A phenylalanine on a loop marks one edge of a mostly helical site on the target, a bacterial STAS domain-containing protein. The binder is a 93-residue miniprotein.

Target sequence: MQKQADIMIENHHLVVTGDLQFANVMLVYQKSLQQISSCHELVFDFSRLQSSDSSGLALMVEWIRLARQQNKKIRFEHLSEDILSIAKAAGIDGMFNGKNG

Starting binder: EEEEEEEEEEEVKEFLDEFKDFLKQLKESFEGGDYSPDYRILLIAAILFFFKFVNYRKKEEDKEEDEEFEKFVQKLDRYYRKLLEEVLKLAIQ

In silico complex, binder last:
Amino acid sequence: MQKQADIMIENHHLVVTGDLQFANVMLVYQKSLQQISSCHELVFDFSRLQSSDSSGLALMVEWIRLARQQNKKIRFEHLSEDILSIAKAAGIDGMFNGKNG
Amino acid sequence: EEEEEEEEEEEVKEFLDEFKDFLKQLKESFEGGDYSPDYRILLIAAILFFFKFVNYRKKEEDKEEDEEFEKFVQKLDRYYRKLLEEVLKLAIQ
Repeated sequence: MQKQADIMIENHHLVVTGDLQFANVMLVYQKSLQQISSCHELVFDFSRLQSSDSSGLALMVEWIRLARQQNKKIRFEHLSEDILSIAKAAGIDGMFNGKNG
Repeated sequence: EEEEEEEEEEEVKEFLDEFKDFLKQLKESFEGGDYSPDYRILLIAAILFFFKFVNYRKKEEDKEEDEEFEKFVQKLDRYYRKLLEEVLKLAIQ
């Protein structure tokens, strides 16, 4: 059974919803490209994301790469404990703190 | 008690099945010479899936695992951690 995930702009935030999985992460990435282009600062809000596997973290890494290429500030809000614990286990949790000048 | 052993075997089978799917996707992307966002996202996701698996196993402190399996996991951790560092260095500058 396939699950769905989405991304939309709400209150100048990029809001990620649904369930992120290997099978749907590229669709969310592709949709995010149009939304990112219209934002001067990238704020990704994960408060309405129901679940994610490791593909969600991989997507976040790609979003950081895009922000750097476009000279945009980026931060992530409301990351779940599960996402943060995987990031810590891999030694990359510092990438998502959003304190980078 | 036998249900617990079956549950652990199912977790290993799920890991191998996802790893097999990753290898198929990696091979297809590599044969096409594709270093696009698709390739980077899938490669990083597969590497991070390993750390999710290891992290999940650490939370189960009930008993020690098979010594041979622990050595296997430690070897993989070293390889995947180094691989992740190289991939991130290239991907993010």

All structures and effects on binding here are computed predictions, not measurements. Each step makes swaps in the reference, the best binder so far.

## Step 1: Asp38 and Arg40

Binder Asp38 rests on target Met26, while Arg40 forms a salt bridge with target Glu62, close to the like-charged Arg65. Does a variant with Asp38 to Gly and Arg40 to Glu outperform the reference?

No, its predicted binding is far worse, and it has no reliable pose. Glu40 may repel target Glu62, and glycine may loosen the helix.

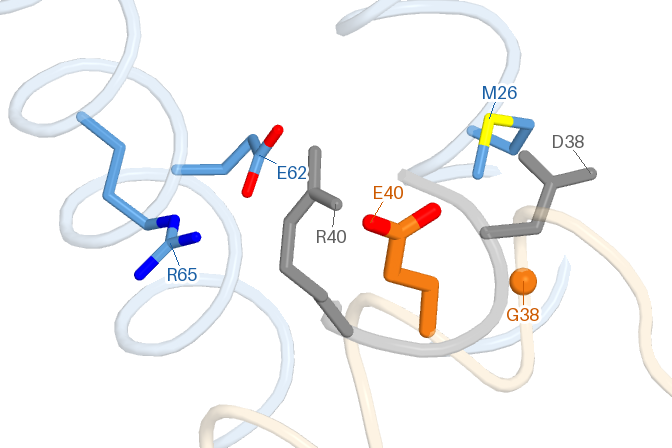
Arg40 to Glu and Asp38 to Gly near target Met26, Glu62 and Arg65, with old side chains gray, new ones orange and target residues blue. Here and below, any dashes link polar atoms that lie close in one sampled model; the text follows the consensus of the predictions, so the two can differ.

## Step 2: Lys52 and Ile92

Binder Lys52 touches target Ile86, and binder Ile92 meets target Val61, Ile64 and Arg68. Do Lys52 to Asp and Ile92 to Leu raise, lower or preserve binding?

They raise predicted binding greatly, and this variant becomes the reference. Asp52 keeps the Ile86 contact, Leu92 shifts to target Arg65, and binder Asn55 gains a hydrogen bond to the backbone of target Ser85. Leucine may suit the helix better, but neither swap is tested alone.

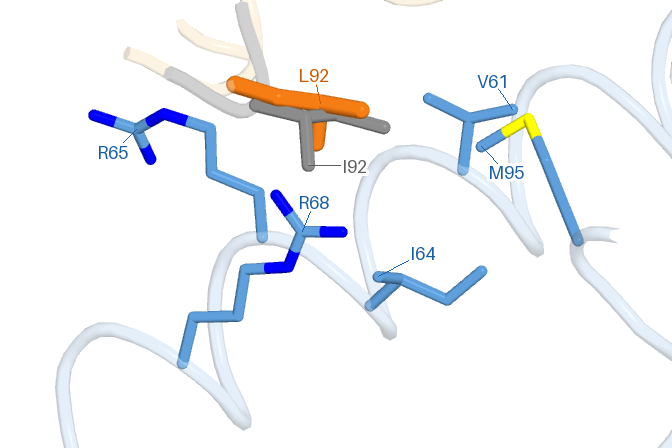
Ile92 to Leu beside target Val61, Ile64, Arg65 and Arg68.

## Step 3: Ile41 and Leu92

Binder Ile41 nestles among target Val25, Met26, Tyr29 and Glu62, and Leu92 lies against target Arg65. Do Ile41 to Val and Leu92 to Asp leave binding intact?

No, predicted binding suffers. Val41 trades Val25 and Met26 for target Ala58 and Leu59, while Asp92 makes no lasting contact despite its complementary charge. Reduced nonpolar packing is a plausible cause.

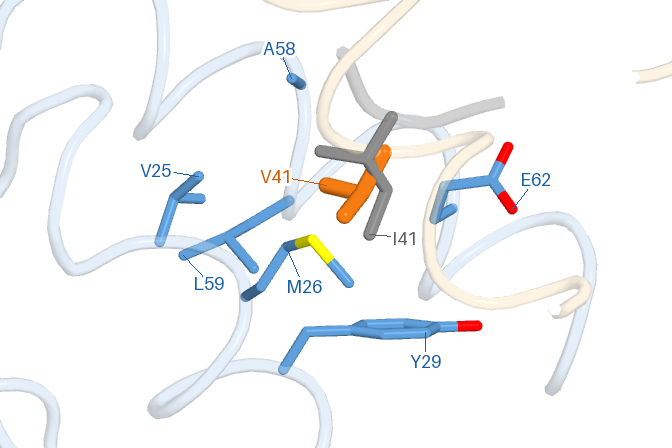
Ile41 to Val among target Val25, Met26, Tyr29, Ala58, Leu59 and Glu62.

## Step 4: Ala45 and Arg81

Binder Ala45 sits against target Phe22 and Ser55, with a backbone hydrogen bond to Ser54. Binder Arg81 hydrogen-bonds to the backbone of target Ala89 and Ala90. Do Ala45 to Leu and Arg81 to Tyr beat the reference?

No, the prediction is far worse, with no dependable placement. Leucine may crowd a tight spot, and tyrosine probably cannot reproduce arginine's hydrogen bonds.

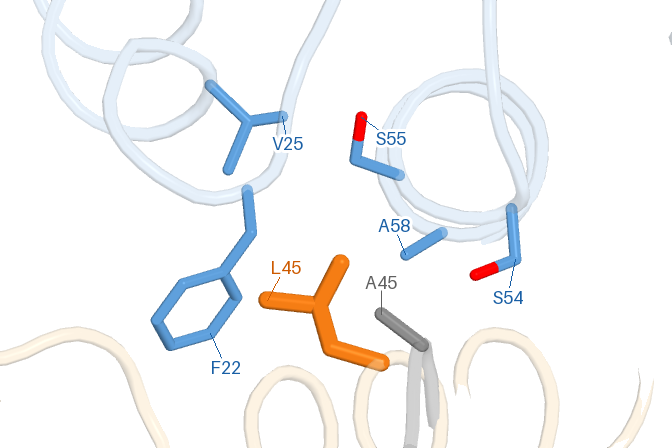
Ala45 to Leu near target Phe22, Ser54 and Ser55.

## Step 5: Ile41 and Leu42

Binder Ile41 occupies the patch around target Tyr29, while Leu42 only grazes target Phe22. Which way do Ile41 to Met and Leu42 to Tyr move binding?

Predicted binding is about the same, so the reference stays. Met41 keeps isoleucine's partners and adds target Ala58 and Leu59, while Tyr42 brushes Phe22 and Met26. The patch seems to accept a flexible nonpolar chain without rewarding its reach.

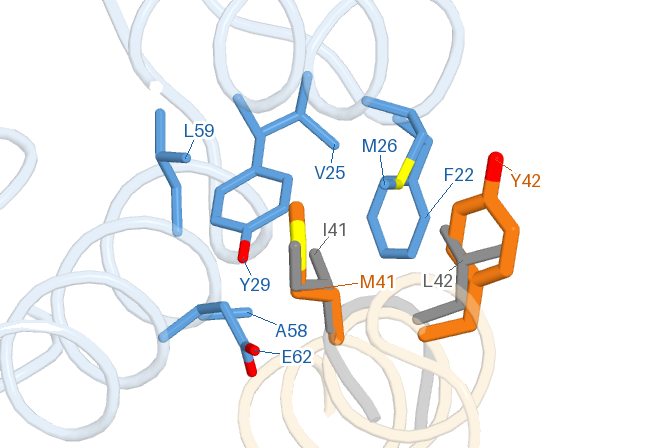
Ile41 to Met and Leu42 to Tyr near target Phe22, Val25, Met26 and Tyr29.

## Step 6: Ile44 and Leu88

Binder Ile44 covers target Ala58 and Val61, and binder Leu88 also touches Val61. Does binding survive Ile44 to Val and Leu88 to Trp?

No, it is predicted to fall sharply, and the pose is uncertain. Shrinking one side chain while enlarging the other may spoil the fit around Val61.

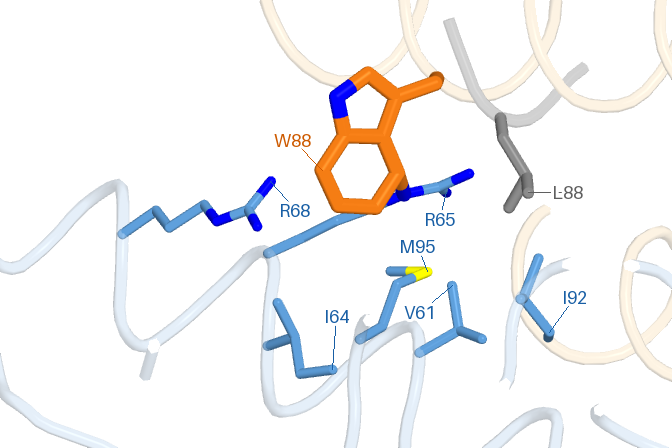
Leu88 to Trp near target Val61, Ile64 and Met95.

## Step 7: Ile44 and Ala91

Binder Ile44 spans target Ala58 and Val61, whereas Ala91 hardly reaches target Arg65. Does pairing Ile44 to Val with Ala91 to Arg outperform the reference?

No, it underperforms badly in the prediction. Val44 holds Ala58 but loses Val61, and Arg91 finds no steady partner. Both valine variants fare poorly, hinting that length matters here, though Arg65 could also repel the new arginine.

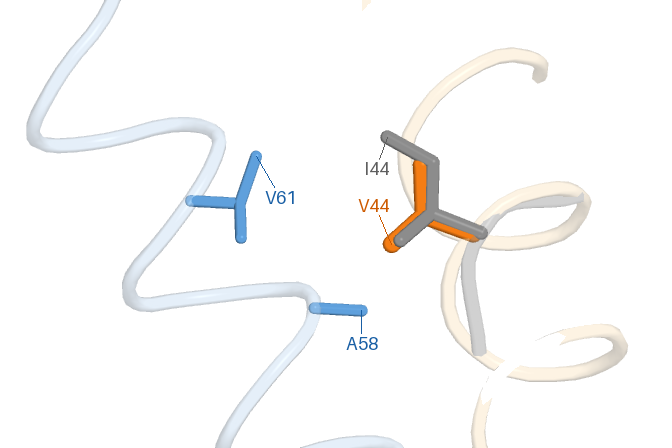
Ile44 to Val beside target Ala58 and Val61.

## Step 8: Asp38 and Arg81

Binder Asp38 touches target Met26, and Arg81 bonds to the backbone of target Ala89 and Ala90. Do Asp38 to Leu and Arg81 to Phe strengthen, weaken or preserve binding?

They weaken predicted binding greatly, leaving no trustworthy pose. Phenylalanine's side chain cannot donate hydrogen bonds, a likely cost, although losing the acid at 38 may also matter.

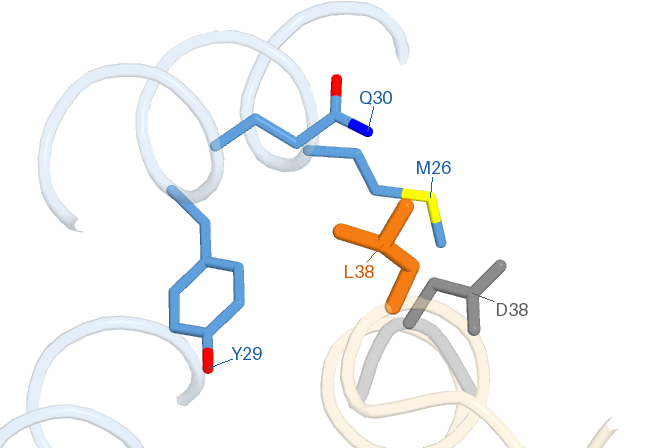
Asp38 to Leu near target Met26, Tyr29 and Gln30.

## Step 9: Asp38 and Ala46

Binder Asp38 leans on target Met26, and Ala46 skims target Phe22. Do Asp38 to Glu and Ala46 to Trp leave binding intact?

Yes, predicted binding improves, making this the new reference. Glu38 retains Met26, Trp46 settles against Phe22, and binder Leu42 now contacts Met26. Aromatic packing and glutamate's greater liking for helices could both contribute.

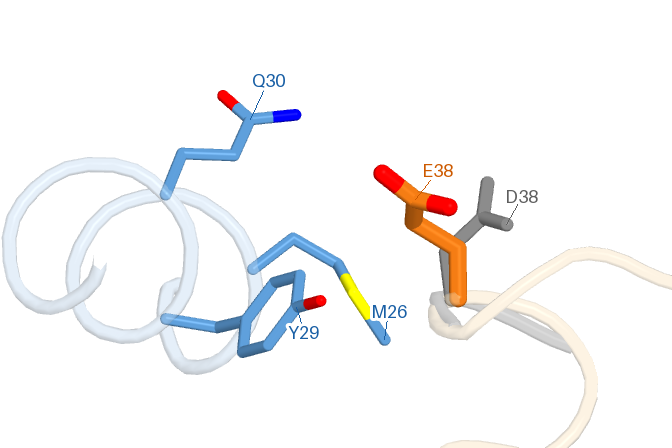
Asp38 to Glu near target Met26, Tyr29 and Gln30.

## Step 10: Pro37 and Tyr79

Binder Pro37 lies on target Tyr29, while Tyr79 has no regular target partner. Do Pro37 to Ala and Tyr79 to Val improve on the reference?

No, the variant is predicted to bind less well. Ala37 touches Tyr29 and target Glu62, and Val79 makes no steady contact. Binder Leu42 and Trp46 lose Met26 and Phe22, suggesting that the helix sits differently.

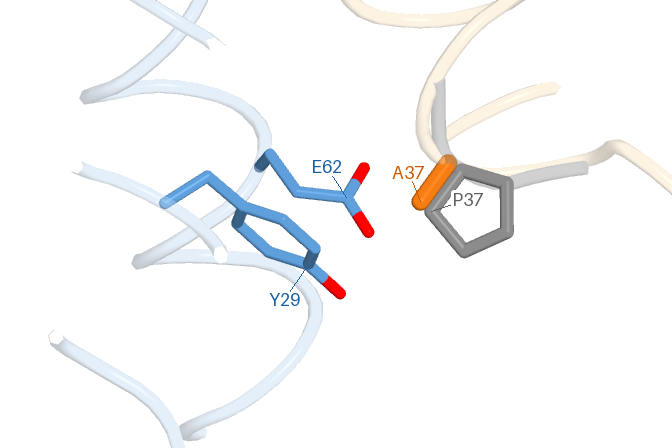
Pro37 to Ala beside target Tyr29 and Glu62.

## Step 11: Phe19 and Phe51

Binder Phe19 has no stable target contact, while Phe51 covers target Ala89 and Ala90. What do Phe19 to Arg and Phe51 to His do to binding?

They lower it steeply in the model. His51 keeps both alanines, but binder Asp52 loses target Ile86, and hydrogen bonds to target Ser85 and Ala90 disappear. Histidine may be too polar here, or Arg19, which has no target partner, may disturb the binder's fold.

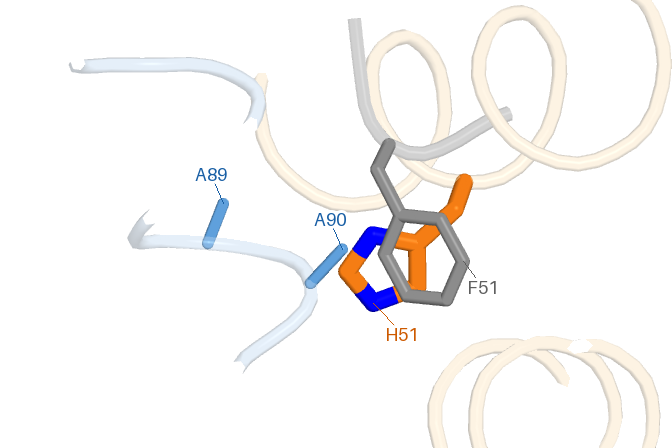
Phe51 to His against target Ala89 and Ala90.

## Step 12: Leu42 and Arg81

Binder Leu42 contacts target Met26, and Arg81 holds the backbone of target Ala89 and Ala90. Does binding withstand Leu42 to Phe and Arg81 to Phe?

No, predicted binding is heavily impaired. Phe42 scarcely meets Met26, and Phe81 rests on Ala90 without the hydrogen bonds. Nonpolar contact seems a poor substitute for them.

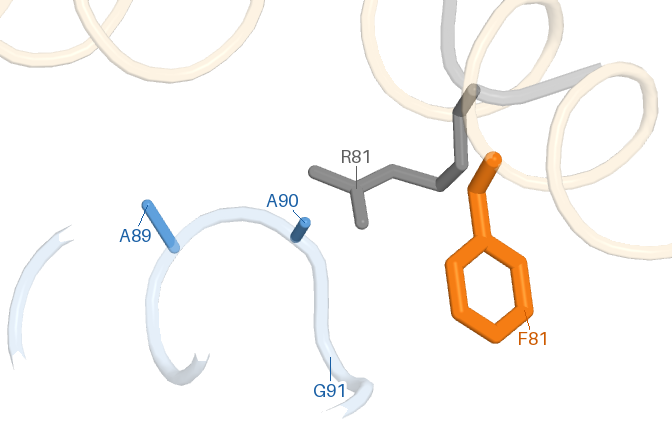
Arg81 to Phe beside target Ala89, Ala90 and Gly91.

## Step 13: Leu48 and Arg81

Binder Leu48 presses on target Leu57, and Arg81 bonds to target Ala89 and Ala90. Do Leu48 to Val and Arg81 to Tyr outperform the reference?

No, predicted binding falls far short, and no convincing pose emerges. Valine may not reach Leu57, and every aromatic swap at 81 has accompanied a large loss.

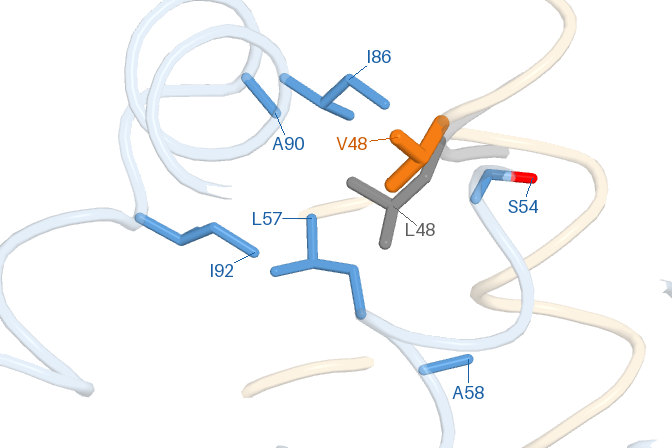
Leu48 to Val near target Ser54, Leu57 and Ile86.

## Step 14: Leu42 and Leu88

Binder Leu42 meets target Met26, and Leu88 meets target Val61. Do Leu42 to Phe and Leu88 to Met raise, lower or preserve binding?

They lower predicted binding. Phe42 adds target Phe22 and Val25, and Met88 adds target Met95, so the contacts do not explain the loss. The drop is milder than in step 12, which shares Phe42, pointing again to the value of Arg81.

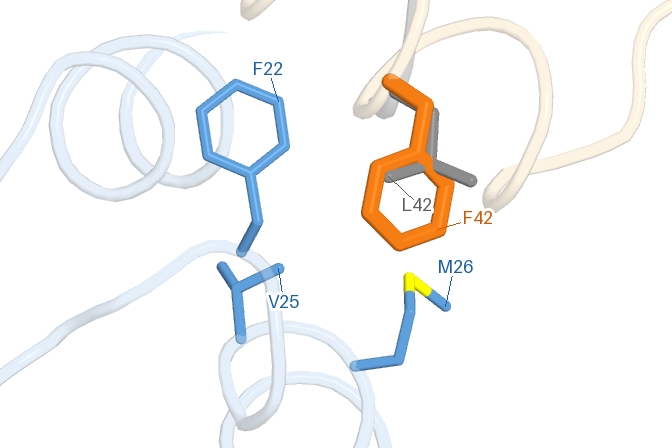
Leu42 to Phe beside target Phe22, Val25 and Met26.

## Step 15: Ala45 and Leu88

Binder Ala45 fits against target Phe22, Ser54 and Ser55, and Leu88 against target Val61. Do Ala45 to Pro and Leu88 to Ile leave binding intact?

No, the model predicts a large loss and cannot place the binder reliably. Proline probably distorts the helix where it closely approaches the target, and isoleucine's branching may add strain.

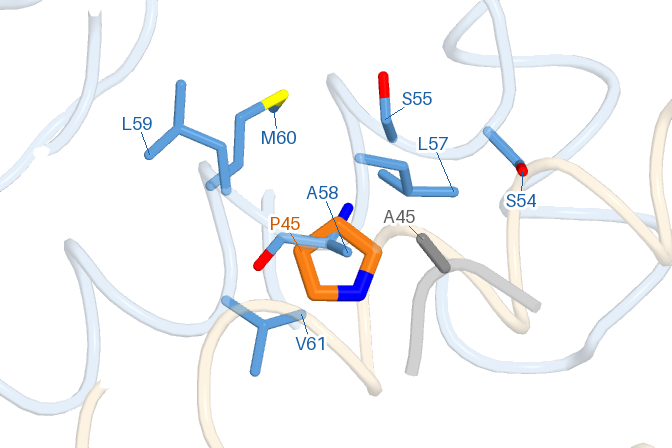
Ala45 to Pro, with the variant laid onto the reference's pose, near target Ser54, Ser55 and Ala58.

## Step 16: Leu48 and Leu92

Binder Leu48 touches target Leu57, and Leu92 touches target Arg65. Does a variant with Leu48 to Tyr and Leu92 to Tyr surpass the reference?

No, its predicted binding is much poorer, and its pose is unresolved. Bulky rings may fit badly at either position.

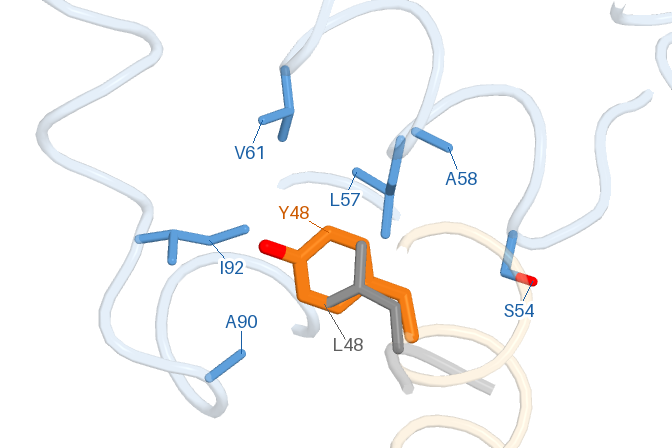
Leu48 to Tyr near target Ser54, Leu57 and Val61.

## What the target favors

The best design comes from step 9. It carries Asp38 to Glu, Ala46 to Trp, Lys52 to Asp and Ile92 to Leu, and is predicted to bind far better than the start.

Final binder: EEEEEEEEEEEVKEFLDEFKDFLKQLKESFEGGDYSPEYRILLIAWILFFFDFVNYRKKEEDKEEDEEFEKFVQKLDRYYRKLLEEVLKLALQ

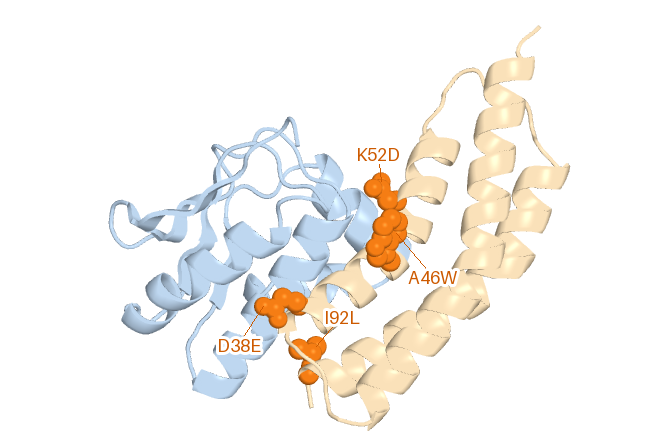
The whole final complex, with the target pale blue, the binder pale orange and side chains that differ from the start as orange spheres.

Because swaps come in pairs, single-position preferences are inferences. The predictions favor a nonpolar binder face: isoleucine or methionine at 41 by target Tyr29, Ile44 on Ala58, Leu48 on Leu57, Phe51 over Ala89 and Ala90, and Leu88 on Val61. Near target Phe22, they favor a small Ala45 beside a large Trp46.

Around that face, they favor binder Arg81 bonding to the target backbone, Arg40 pairing with target Glu62, Asn55 bonding to target Ser85, acids at 38 and 52, and leucine at 92. They disfavor aromatics at 81, leucine or proline at 45, shortening 44, and resizing 48 or enlarging 88. Extra contacts alone do not ensure better predicted binding.